# Redesigning an antibody against a SnoaL-like protein

The target is a bacterial SnoaL-like domain-containing protein: MDDYTALDPFFDVIRRGLDGLVDGDHFFDFFADDAVTEYVVTVPGYPRQVDSRAALMDLYRPYGDTIRLTGADDLRVHHDREQGVVVLEYRCHGKLVATGAPYQNRFVSIITIQDRKIVHWRDYLDSLAVVTALGS

The starting antibody Fv, numbered sequentially along each chain: VH: EVQLVQSGAEVKKPGESLKISCKGSGYTSTIYFMGWVRQMPGKGLEWMGIIQPSDQETRYSPSFQGQVTISADKSISTAYLQWSSLKASDTAMYYCARGGPFFFFVVRNGYWGQGTLVTVSS VL: QSVLTQPPSVSGAPGQRVTISCTGSSSNNAKIFGVHWYQQLPGTAPKLLIYGYKLRGSGVPDRFSGSKSGTSASLAITGLQSEDEADYYCQSLLLFEFIVVFGGGTKLTVL

Predicted structure:
């Protein structure tokens, strides 16, 4: 089975942010099969869009080869119950595997939920933080 | 099992057009970049460019910008490298290589095609 | 001027350790983004050995290792064997141009 434990702090902060709103035991179980994920800001090498849960799992499978997250915090939740949209603000902390250098980033995730599953995820992050960490 | 299978060797004359292909299998193709690499006889590896098949976004090495066209047909998991008018100096081995799906891994090429030899001579 | 500089050749006897350097030019040092290493045996496609300076590719024996010191990367091969005779390339990304570059390659000869 694939090992996603390098992302556990991220998975935990999202579970807390979506508490009571989604079904599933693990982060990827929250997604509909055909859920769409967008990376709205430009990060060199990232796809603009991922068109399924399976493709999203493939995208993150090698994450732990590069970055291991050690914590996530500063969660803020904004919920539009009528439209089924949740906006999460949060930070993630980690280290580069190759160098041990610290990595931190800040996120805004705009999440659309239908029938207790994520159907659309729009992600904003600090591209400079990624570039600076991987360049060090 | 991930595989990249390239079209067969080509013998061409200067001025002719050519389109060679690289078909991928064993992975979800919409999130991976496909790159093209030239190796002239007896020389090193030269990066030509990459394409993201899902949105057709391409980037070229400055040395190859305007010299070739990189394209993809995501419905059949195939990337292409194309010349409108070949030159003798285009004689080389051409490899496709799949980049990883994450930023850091996009620039690494963990899977390579077998190569397509293109010979251009009078 | 080359963005990534490798020695044109290195040699070693069986069982010895060799290193191959990959050095960014001073004008491009801040732009180099991760270094990957490839082995190309005669007549074959390149094979990924090392990515992200230190991480081994799938199936690569641990006698191949990578390291980083400042703007330089090194590939080390210990327990040198005759089948290690090949060309070795480093590769990186130039930030802001968003282009991939290869080093010029290093021919390893096993004496």
């Amino acid at each position: 089975m694939d090992d996603y434990t390098a992302l556990d702090p991220f998975f935990d902060v999202i579970r807390r942010g979506l508490d009571g709103l989604v079904d599933g035991d693990h982060f990827f179980d929250f997604f509909a099969d055909d859920a769409v994920t967008e990376y709205v800001v430009t990060v060199p090498g990232y796809p603009r869009q991922v068109d399924s849960r399976a493709a999203l799992m493939d995208l993150y499978r090698p994450y732990g080869d590069t970055i291991r997250l050690t914590g996530a915090d500063d969660l803020r939740v904004h919920h539009d119950r009528e439209q089924g949209v949740v906006v999460l603000e949060y930070r993630c902390h980690g280290k580069l595997v190759a160098t041990g250098a610290p990595y931190q980033n800040r996120f805004v995730s705009i999440i659309t939920i239908q029938d207790r599953k994520i159907v659309h995820w729009r992600d904003y992050l600090d591209s400079l933080a990624v570039v600076t960490a991987l360049g060090s | 099992e991930v595989q990249l299978v390239q079209s067969g060797a080509e013998v061409k004359k200067p001025g002719e057009s050519l389109k060679i292909s690289c078909k991928g299998s064993g992975y979800t193709s919409t999130i991976y970049f496909m790159g093209w690499v030239r190796q002239m006889p007896g020389k090193g590896l030269e990066w030509m460019g990459i394409i993201q098949p899902s949105d057709q976004e391409t980037r070229y090495s400055p040395s190859f910008q305007g010299q070739v066209t990189i394209s993809a047909d995501k419905s059949i998991s195939t990337a292409y490298l194309q010349w409108s008018s070949l030159k003798a100096s285009d004689t080389a081995m051409y490899y496709c290589a799949r980049g990883g799906p994450f930023f850091f891994f996009v620039v690494r090429n963990g899977y390579w095609g077998q190569g397509t030899l293109v010979t251009v001579s009078s | 001027q080359s963005v990534l500089t490798q020695p044109p050749s290195v040699s070693g006897a069986p069982g010895q350790r060799v290193t191959i350097s990959c050095t960014g030019s001073s004008s491009n040092n801040a732009k180099i983004f991760g270094v990957h290493w490839y082995q190309q045996l005669p007549g074959t496609a390149p094979k990924l050995l090392i990515y992200g300076y230190k991480l081994r590719g799938s199936g690569v024996p641990d006698r191949f290792s990578g390291s980083k010191s400042g703007t330089s990367a090194s590939l080390a091969i210990t327990g040198l064997q005759s089948e290690d005779e090949a060309d070795y390339y480093c590769q990186s990304l130039l930030l802001f141009e968003f282009i991939v570059v290869f080093g010029g390659g290093t021919k390893l000869t096993v004496l």

All structures and outcomes here come from computational prediction, and none has been confirmed by experiment.

## The heavy-chain loops and light-chain CDR1

Trial 1 combines heavy-chain Y32R, F102Y and F105M with light-chain F33I, and ranks lower than the starting design, its parent. In the parent, heavy-chain Phe102 rests against target Tyr46 and Tyr63, heavy-chain Phe105 against target Asp65 and Thr66, and light-chain Phe33 against target Leu134 and Gly135. The variant cannot be placed reliably, so the fate of these contacts is unknown.

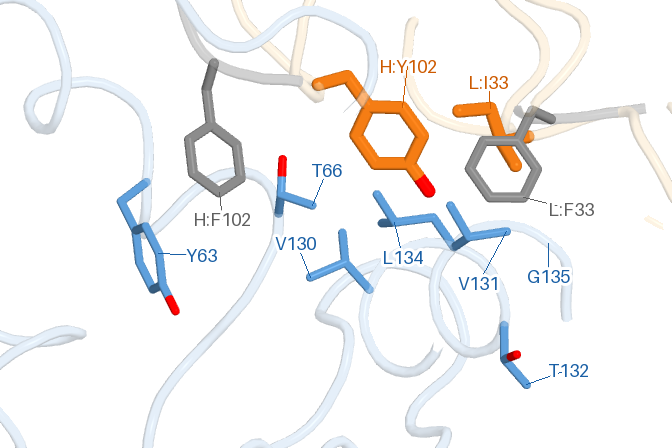
Heavy-chain F102Y and light-chain F33I are overlaid on the parent's pose near target Tyr63 and Leu134, with old side chains gray, new ones orange and target residues blue. The close-ups each come from a single predicted structure, whose polar contacts are dashed; the text counts only contacts that most of the models share.

In trial 2, heavy-chain S54Q, P101F, F102R and F105Y are predicted to impair binding. The parent's Pro101 sits against target Leu59 and Pro62. A bulky ring there and a charge next door may suit this largely nonpolar patch poorly, though no dependable structure emerges.

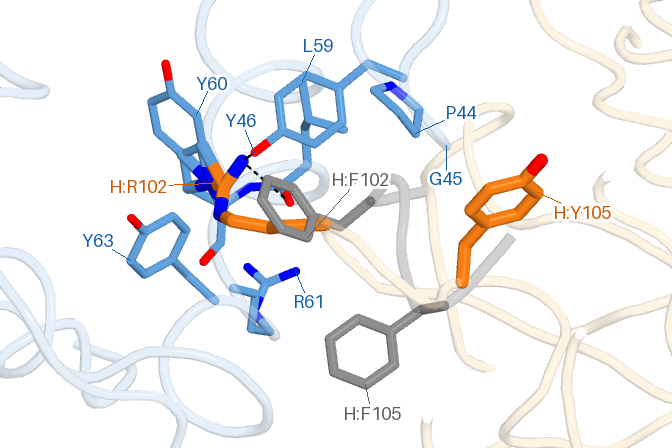
Heavy-chain F102R and F105Y appear with target Tyr46, Leu59 and Tyr63.

Trial 3, heavy-chain I31W, Y32Q and F104W with light-chain I32H, comes out behind in the prediction. Heavy-chain Ile31 normally nestles among target Val50, Ala55, Asp58 and Leu59. Tryptophan may disturb that fit, but the new arrangement is uncertain.

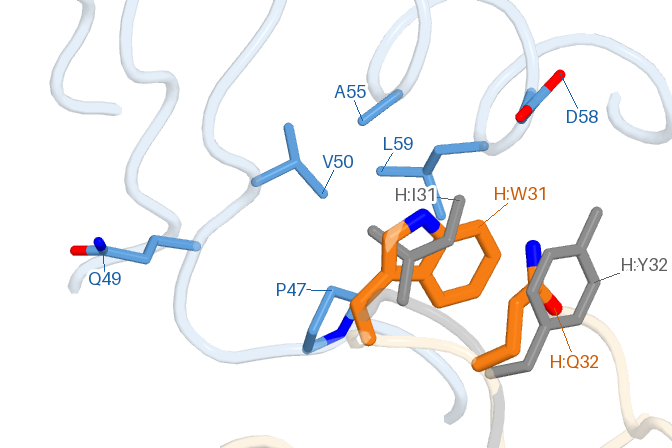
Heavy-chain I31W and Y32Q appear with target Val50, Ala55, Asp58 and Leu59.

Heavy-chain F105I and V106P join light-chain F33V and K54N in trial 4, which ranks about level with the parent and is not kept. Heavy-chain residue 105 moves from target Asp65 and Thr66 to Leu134. Light-chain Val33 keeps target Leu134 but loses Gly135, while light-chain Asn54 hydrogen-bonds to the backbone of target Ala98. Gains and losses may cancel.

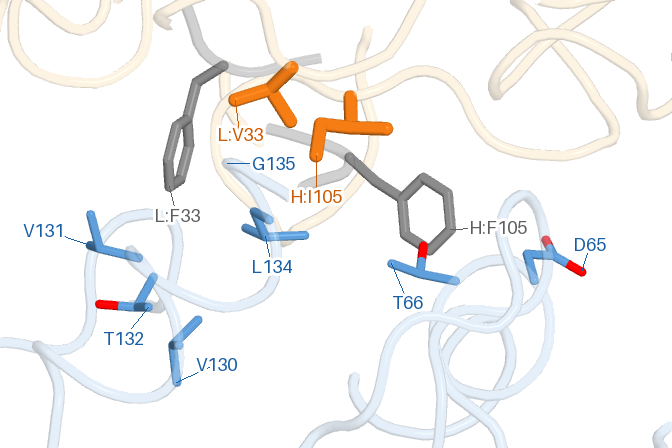
Light-chain F33V and heavy-chain F105I appear with target Asp65, Thr66 and Leu134.

Trial 5 pairs light-chain F33V with heavy-chain M34I and is predicted to improve binding, making it the new parent. Light-chain Val33 again touches target Leu134, while heavy-chain residue 34 makes no lasting contact before or after. Elsewhere, heavy-chain Phe102 gains target Leu59 and Tyr60, and heavy-chain Val107 gains target Pro62, suggesting that the pair helps heavy-chain CDR3 settle.

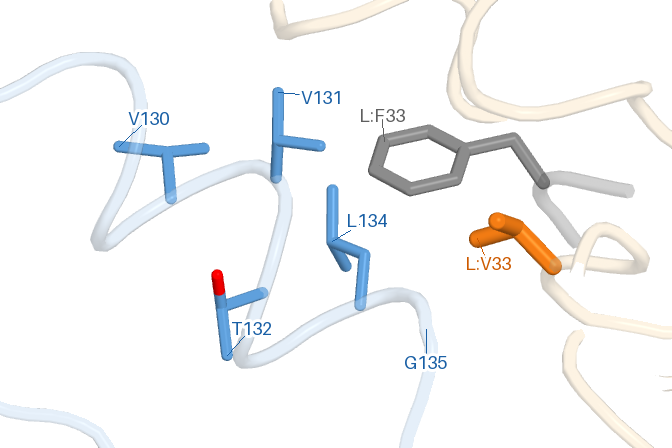
Light-chain F33V appears with target Leu134 and Gly135.

## Around the heavy-chain aromatic rings

In trial 6, heavy-chain Y32F, D55S, F103E and R108L are expected to reduce affinity sharply. The parent's Phe103 lies against target Pro44, Val130 and Leu134, and its Arg108 forms a salt bridge with target Asp65. No reliable pose results, but putting a charge on a greasy patch and removing a charge pair are both plausible costs.

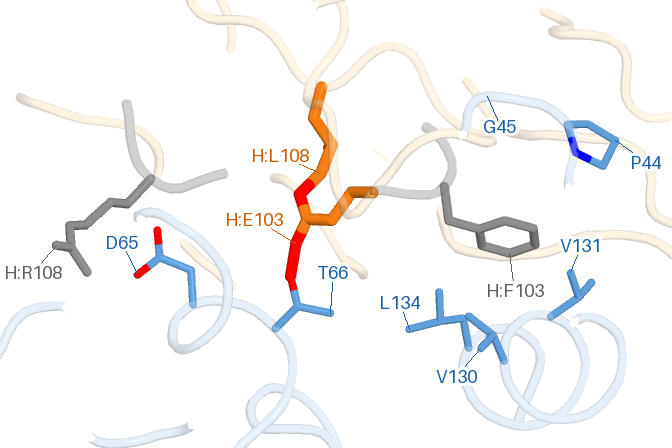
Heavy-chain F103E and R108L appear with target Pro44, Asp65 and Leu134.

Trial 7 makes heavy-chain F33W, F103N and F105L plus light-chain F96D, and ranks far lower. Polar groups replace both heavy-chain Phe103 and light-chain Phe96, which leans on target Val131. Lost hydrophobic contact is a likely cause, although the variant's position is unresolved.

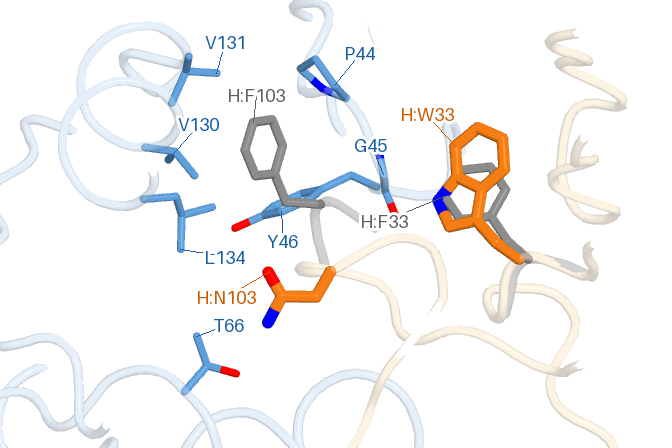
Heavy-chain F103N and F33W are overlaid on the parent's pose near target Pro44, Gly45 and Leu134.

Heavy-chain I31K, Q52Y and F103S, in trial 8, are strongly disfavored by the calculation. Serine cannot cover the surface that the ring did, and lysine brings a charge where isoleucine met target Asp58 and Leu59. Either could matter, and there is no trustworthy structure to consult.

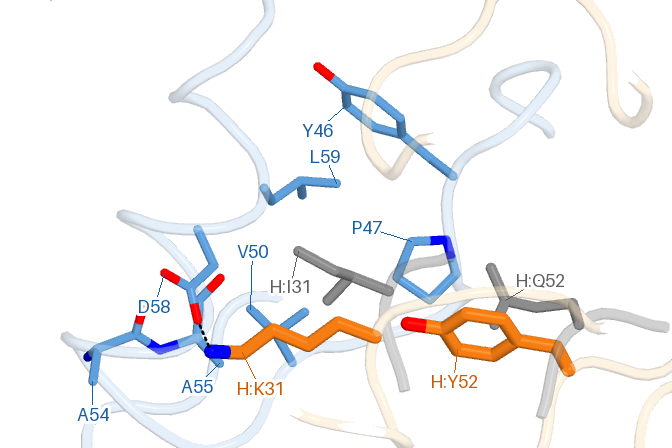
Heavy-chain I31K and Q52Y appear with target Pro47, Asp58 and Leu59.

Trial 9, with heavy-chain T30Y, Y32V, D55Y and F102W, comes out far behind in the prediction. The parent's Phe102 fits among target Tyr46, Leu59, Tyr60 and Tyr63, and its Asp55 lies against target Arg48. Larger rings may disrupt either site, but the complex is too uncertain to tell.

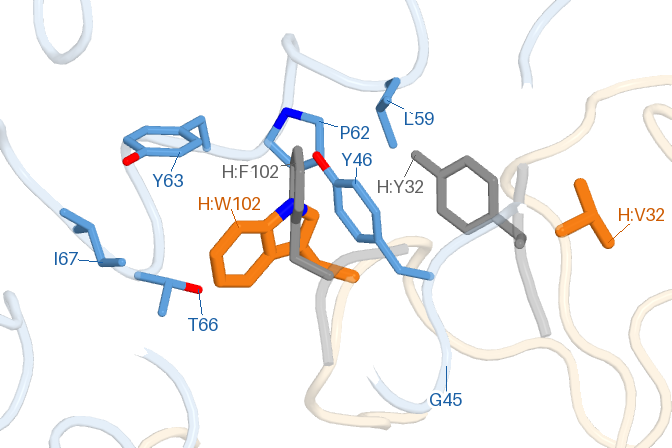
Heavy-chain F102W and Y32V appear with target Tyr46, Leu59 and Tyr63.

## The CDR2 loops and their neighbors

Trial 10 combines heavy-chain F105L with light-chain G34L and K54A, ranks higher and becomes the parent. Heavy-chain residue 105 gives up target Thr66 and Leu134, which light-chain Leu34 now grazes. Light-chain residues 54 and 55 release target Ala98 and Val97, respectively, while light-chain Lys68 reaches target Thr99. These contacts do not readily explain the gain.

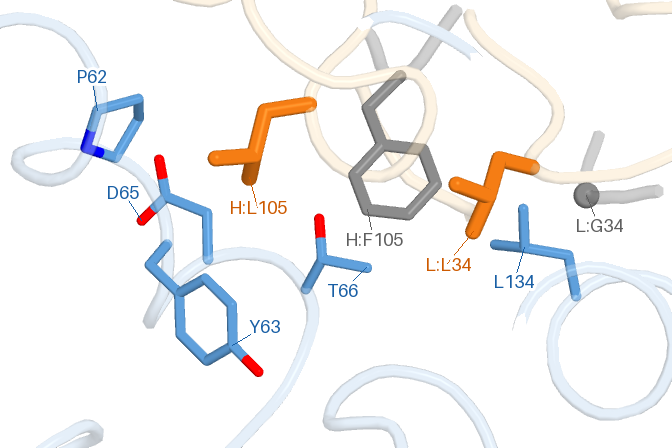
Heavy-chain F105L and light-chain G34L appear with target Thr66 and Leu134.

In trial 11, heavy-chain I31W and S54T with light-chain Y53H and L55I are predicted to impair binding severely. Both light-chain positions keep their partners. Heavy-chain Trp31 trades target Asp58 for Pro47, Val50 and Ala55, while heavy-chain Phe102 leaves target Tyr46 and Leu59 for Gly45. The large indole may gain its contacts at a neighboring loop's expense.

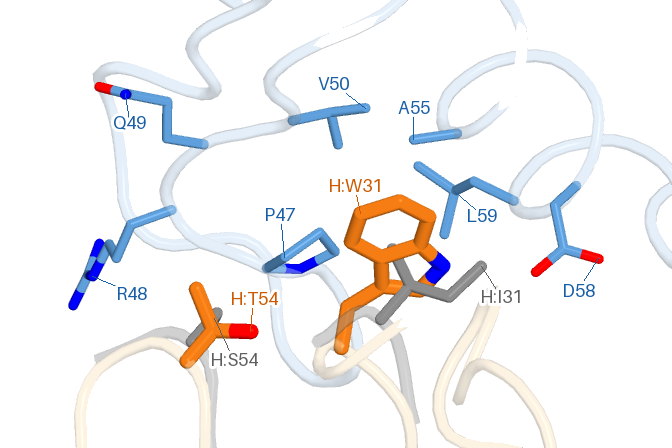
Heavy-chain I31W and S54T appear with target Pro47, Gln49, Val50 and Leu59.

Trial 12, heavy-chain P101G and V106D, is disfavored by the calculation. Glycine exchanges proline's packing against target Leu59 and Pro62 for a backbone hydrogen bond to target Gly45, and the new aspartate meets target Pro62. Heavy-chain Phe102 also shifts, suggesting that the rigid proline helps shape the loop.

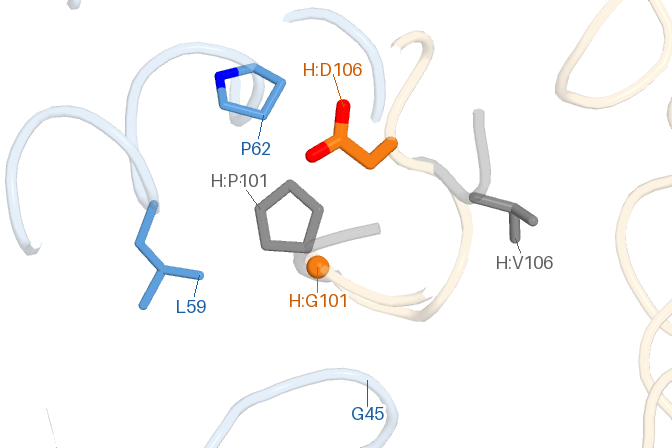
Heavy-chain P101G and V106D appear with target Gly45, Leu59 and Pro62.

With heavy-chain I31V, F33W and P101G, trial 13 ranks lower. Valine retains target Leu59 and tryptophan adds a hydrogen bond to the backbone of target Gly45, but glycine only brushes the surface. Again, new hydrogen bonds apparently fail to offset the loss of proline.

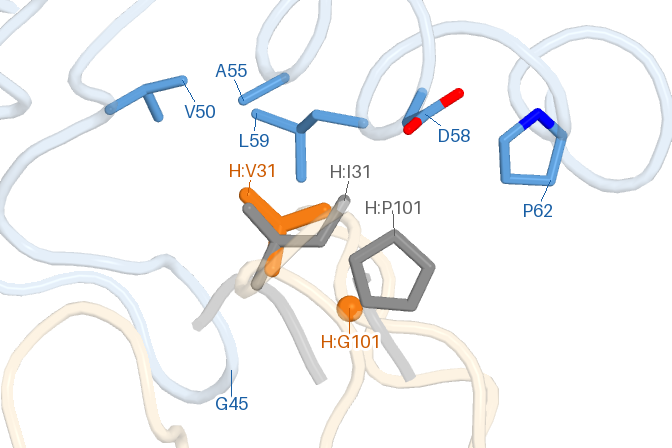
Heavy-chain I31V and P101G appear with target Val50, Leu59 and Pro62.

Trial 14 introduces heavy-chain S54I and F103N with light-chain G52V, and is expected to reduce affinity. Isoleucine gains packing against target Pro47 and Val50, but asparagine loses the ring's contact with target Leu134, and heavy-chain Phe102 leaves target Tyr60 and Tyr63. This fits a preference for a hydrophobic residue at heavy-chain position 103.

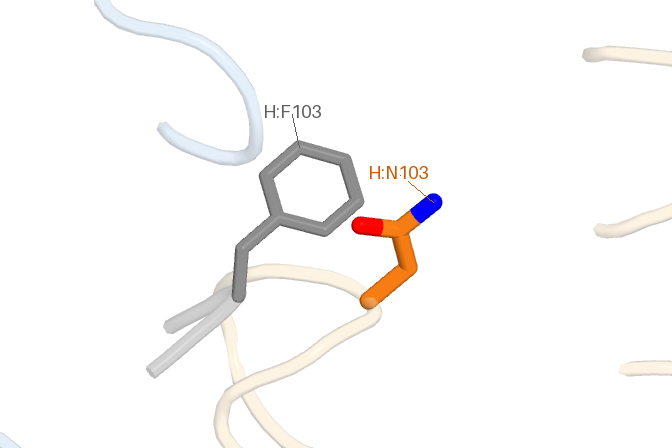
Heavy-chain F103N is shown with the parent overlaid on the variant's pose.

Heavy-chain D55I and L105Y with light-chain Y51A and L55G put trial 15 far behind in the prediction. Light-chain Tyr51 and Leu55 both press against target Asp65 in the parent, with the tyrosine also hydrogen-bonding to it. Their small replacements lose these contacts, which probably outweighs a new hydrogen bond from heavy-chain Tyr105 to target Thr66.

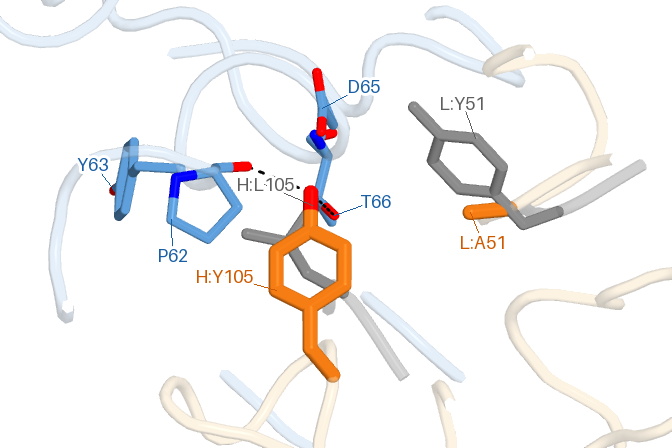
Heavy-chain L105Y and light-chain Y51A appear with target Asp65 and Thr66.

In trial 16, heavy-chain Q56G and V106D with light-chain G52I and V100I are expected to enhance affinity, and are kept. Only light-chain Ile52 among them steadily touches the target, resting against Asp65 where glycine merely skimmed Ala98. Heavy-chain Ile31 gains target Ala55, though heavy-chain Phe102 loses target Leu59 and Tyr60. Fuller packing around target Asp65 may help, but no mutation is tested alone.

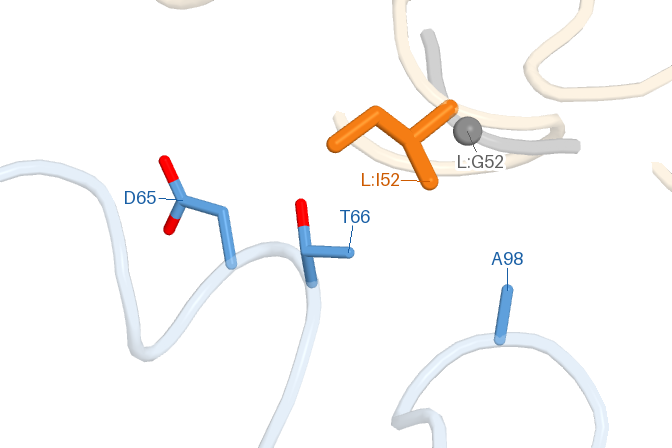
Light-chain G52I appears with target Asp65, Thr66 and Ala98.

## The whole interface

The best design comes from trial 16 and ranks far higher than the start, with a confidently predicted interface. It carries heavy-chain M34I, Q56G, F105L and V106D, and light-chain F33V, G34L, G52I, K54A and V100I.

Its sequence: VH: EVQLVQSGAEVKKPGESLKISCKGSGYTSTIYFIGWVRQMPGKGLEWMGIIQPSDGETRYSPSFQGQVTISADKSISTAYLQWSSLKASDTAMYYCARGGPFFFLDVRNGYWGQGTLVTVSS VL: QSVLTQPPSVSGAPGQRVTISCTGSSSNNAKIVLVHWYQQLPGTAPKLLIYIYALRGSGVPDRFSGSKSGTSASLAITGLQSEDEADYYCQSLLLFEFIIVFGGGTKLTVL

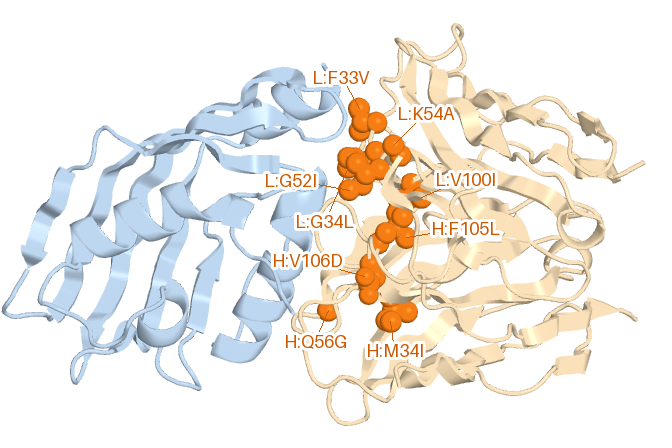
The final complex shows the target in pale blue and the binder in pale orange, with side chains changed from the start as orange spheres.

On the heavy chain, the predictions favor closely fitted nonpolar side chains: branched Ile31 against target Val50 and Leu59, rigid Pro101 against target Tyr46 and Leu59, and aromatic Phe102 against target Tyr46, Thr66 and Ile67. They also favor keeping heavy-chain Phe103, although it is not among the final model's main contacts.

Around target Asp65, they favor a salt bridge from heavy-chain Arg108, a hydrogen bond from light-chain Tyr51 and aliphatic packing from light-chain Ile52 and Leu55. Hydrophobic light-chain Leu34, Leu95 and Phe98 cover the target patch formed by Pro44, Val131 and Leu134.

The calculations disfavor designs that make heavy-chain position 103 polar, replace heavy-chain Ile31, Pro101 or Phe102, or strip side chains from around target Asp65. Because these mutations always come in groups, each preference is inferred from the pattern across trials.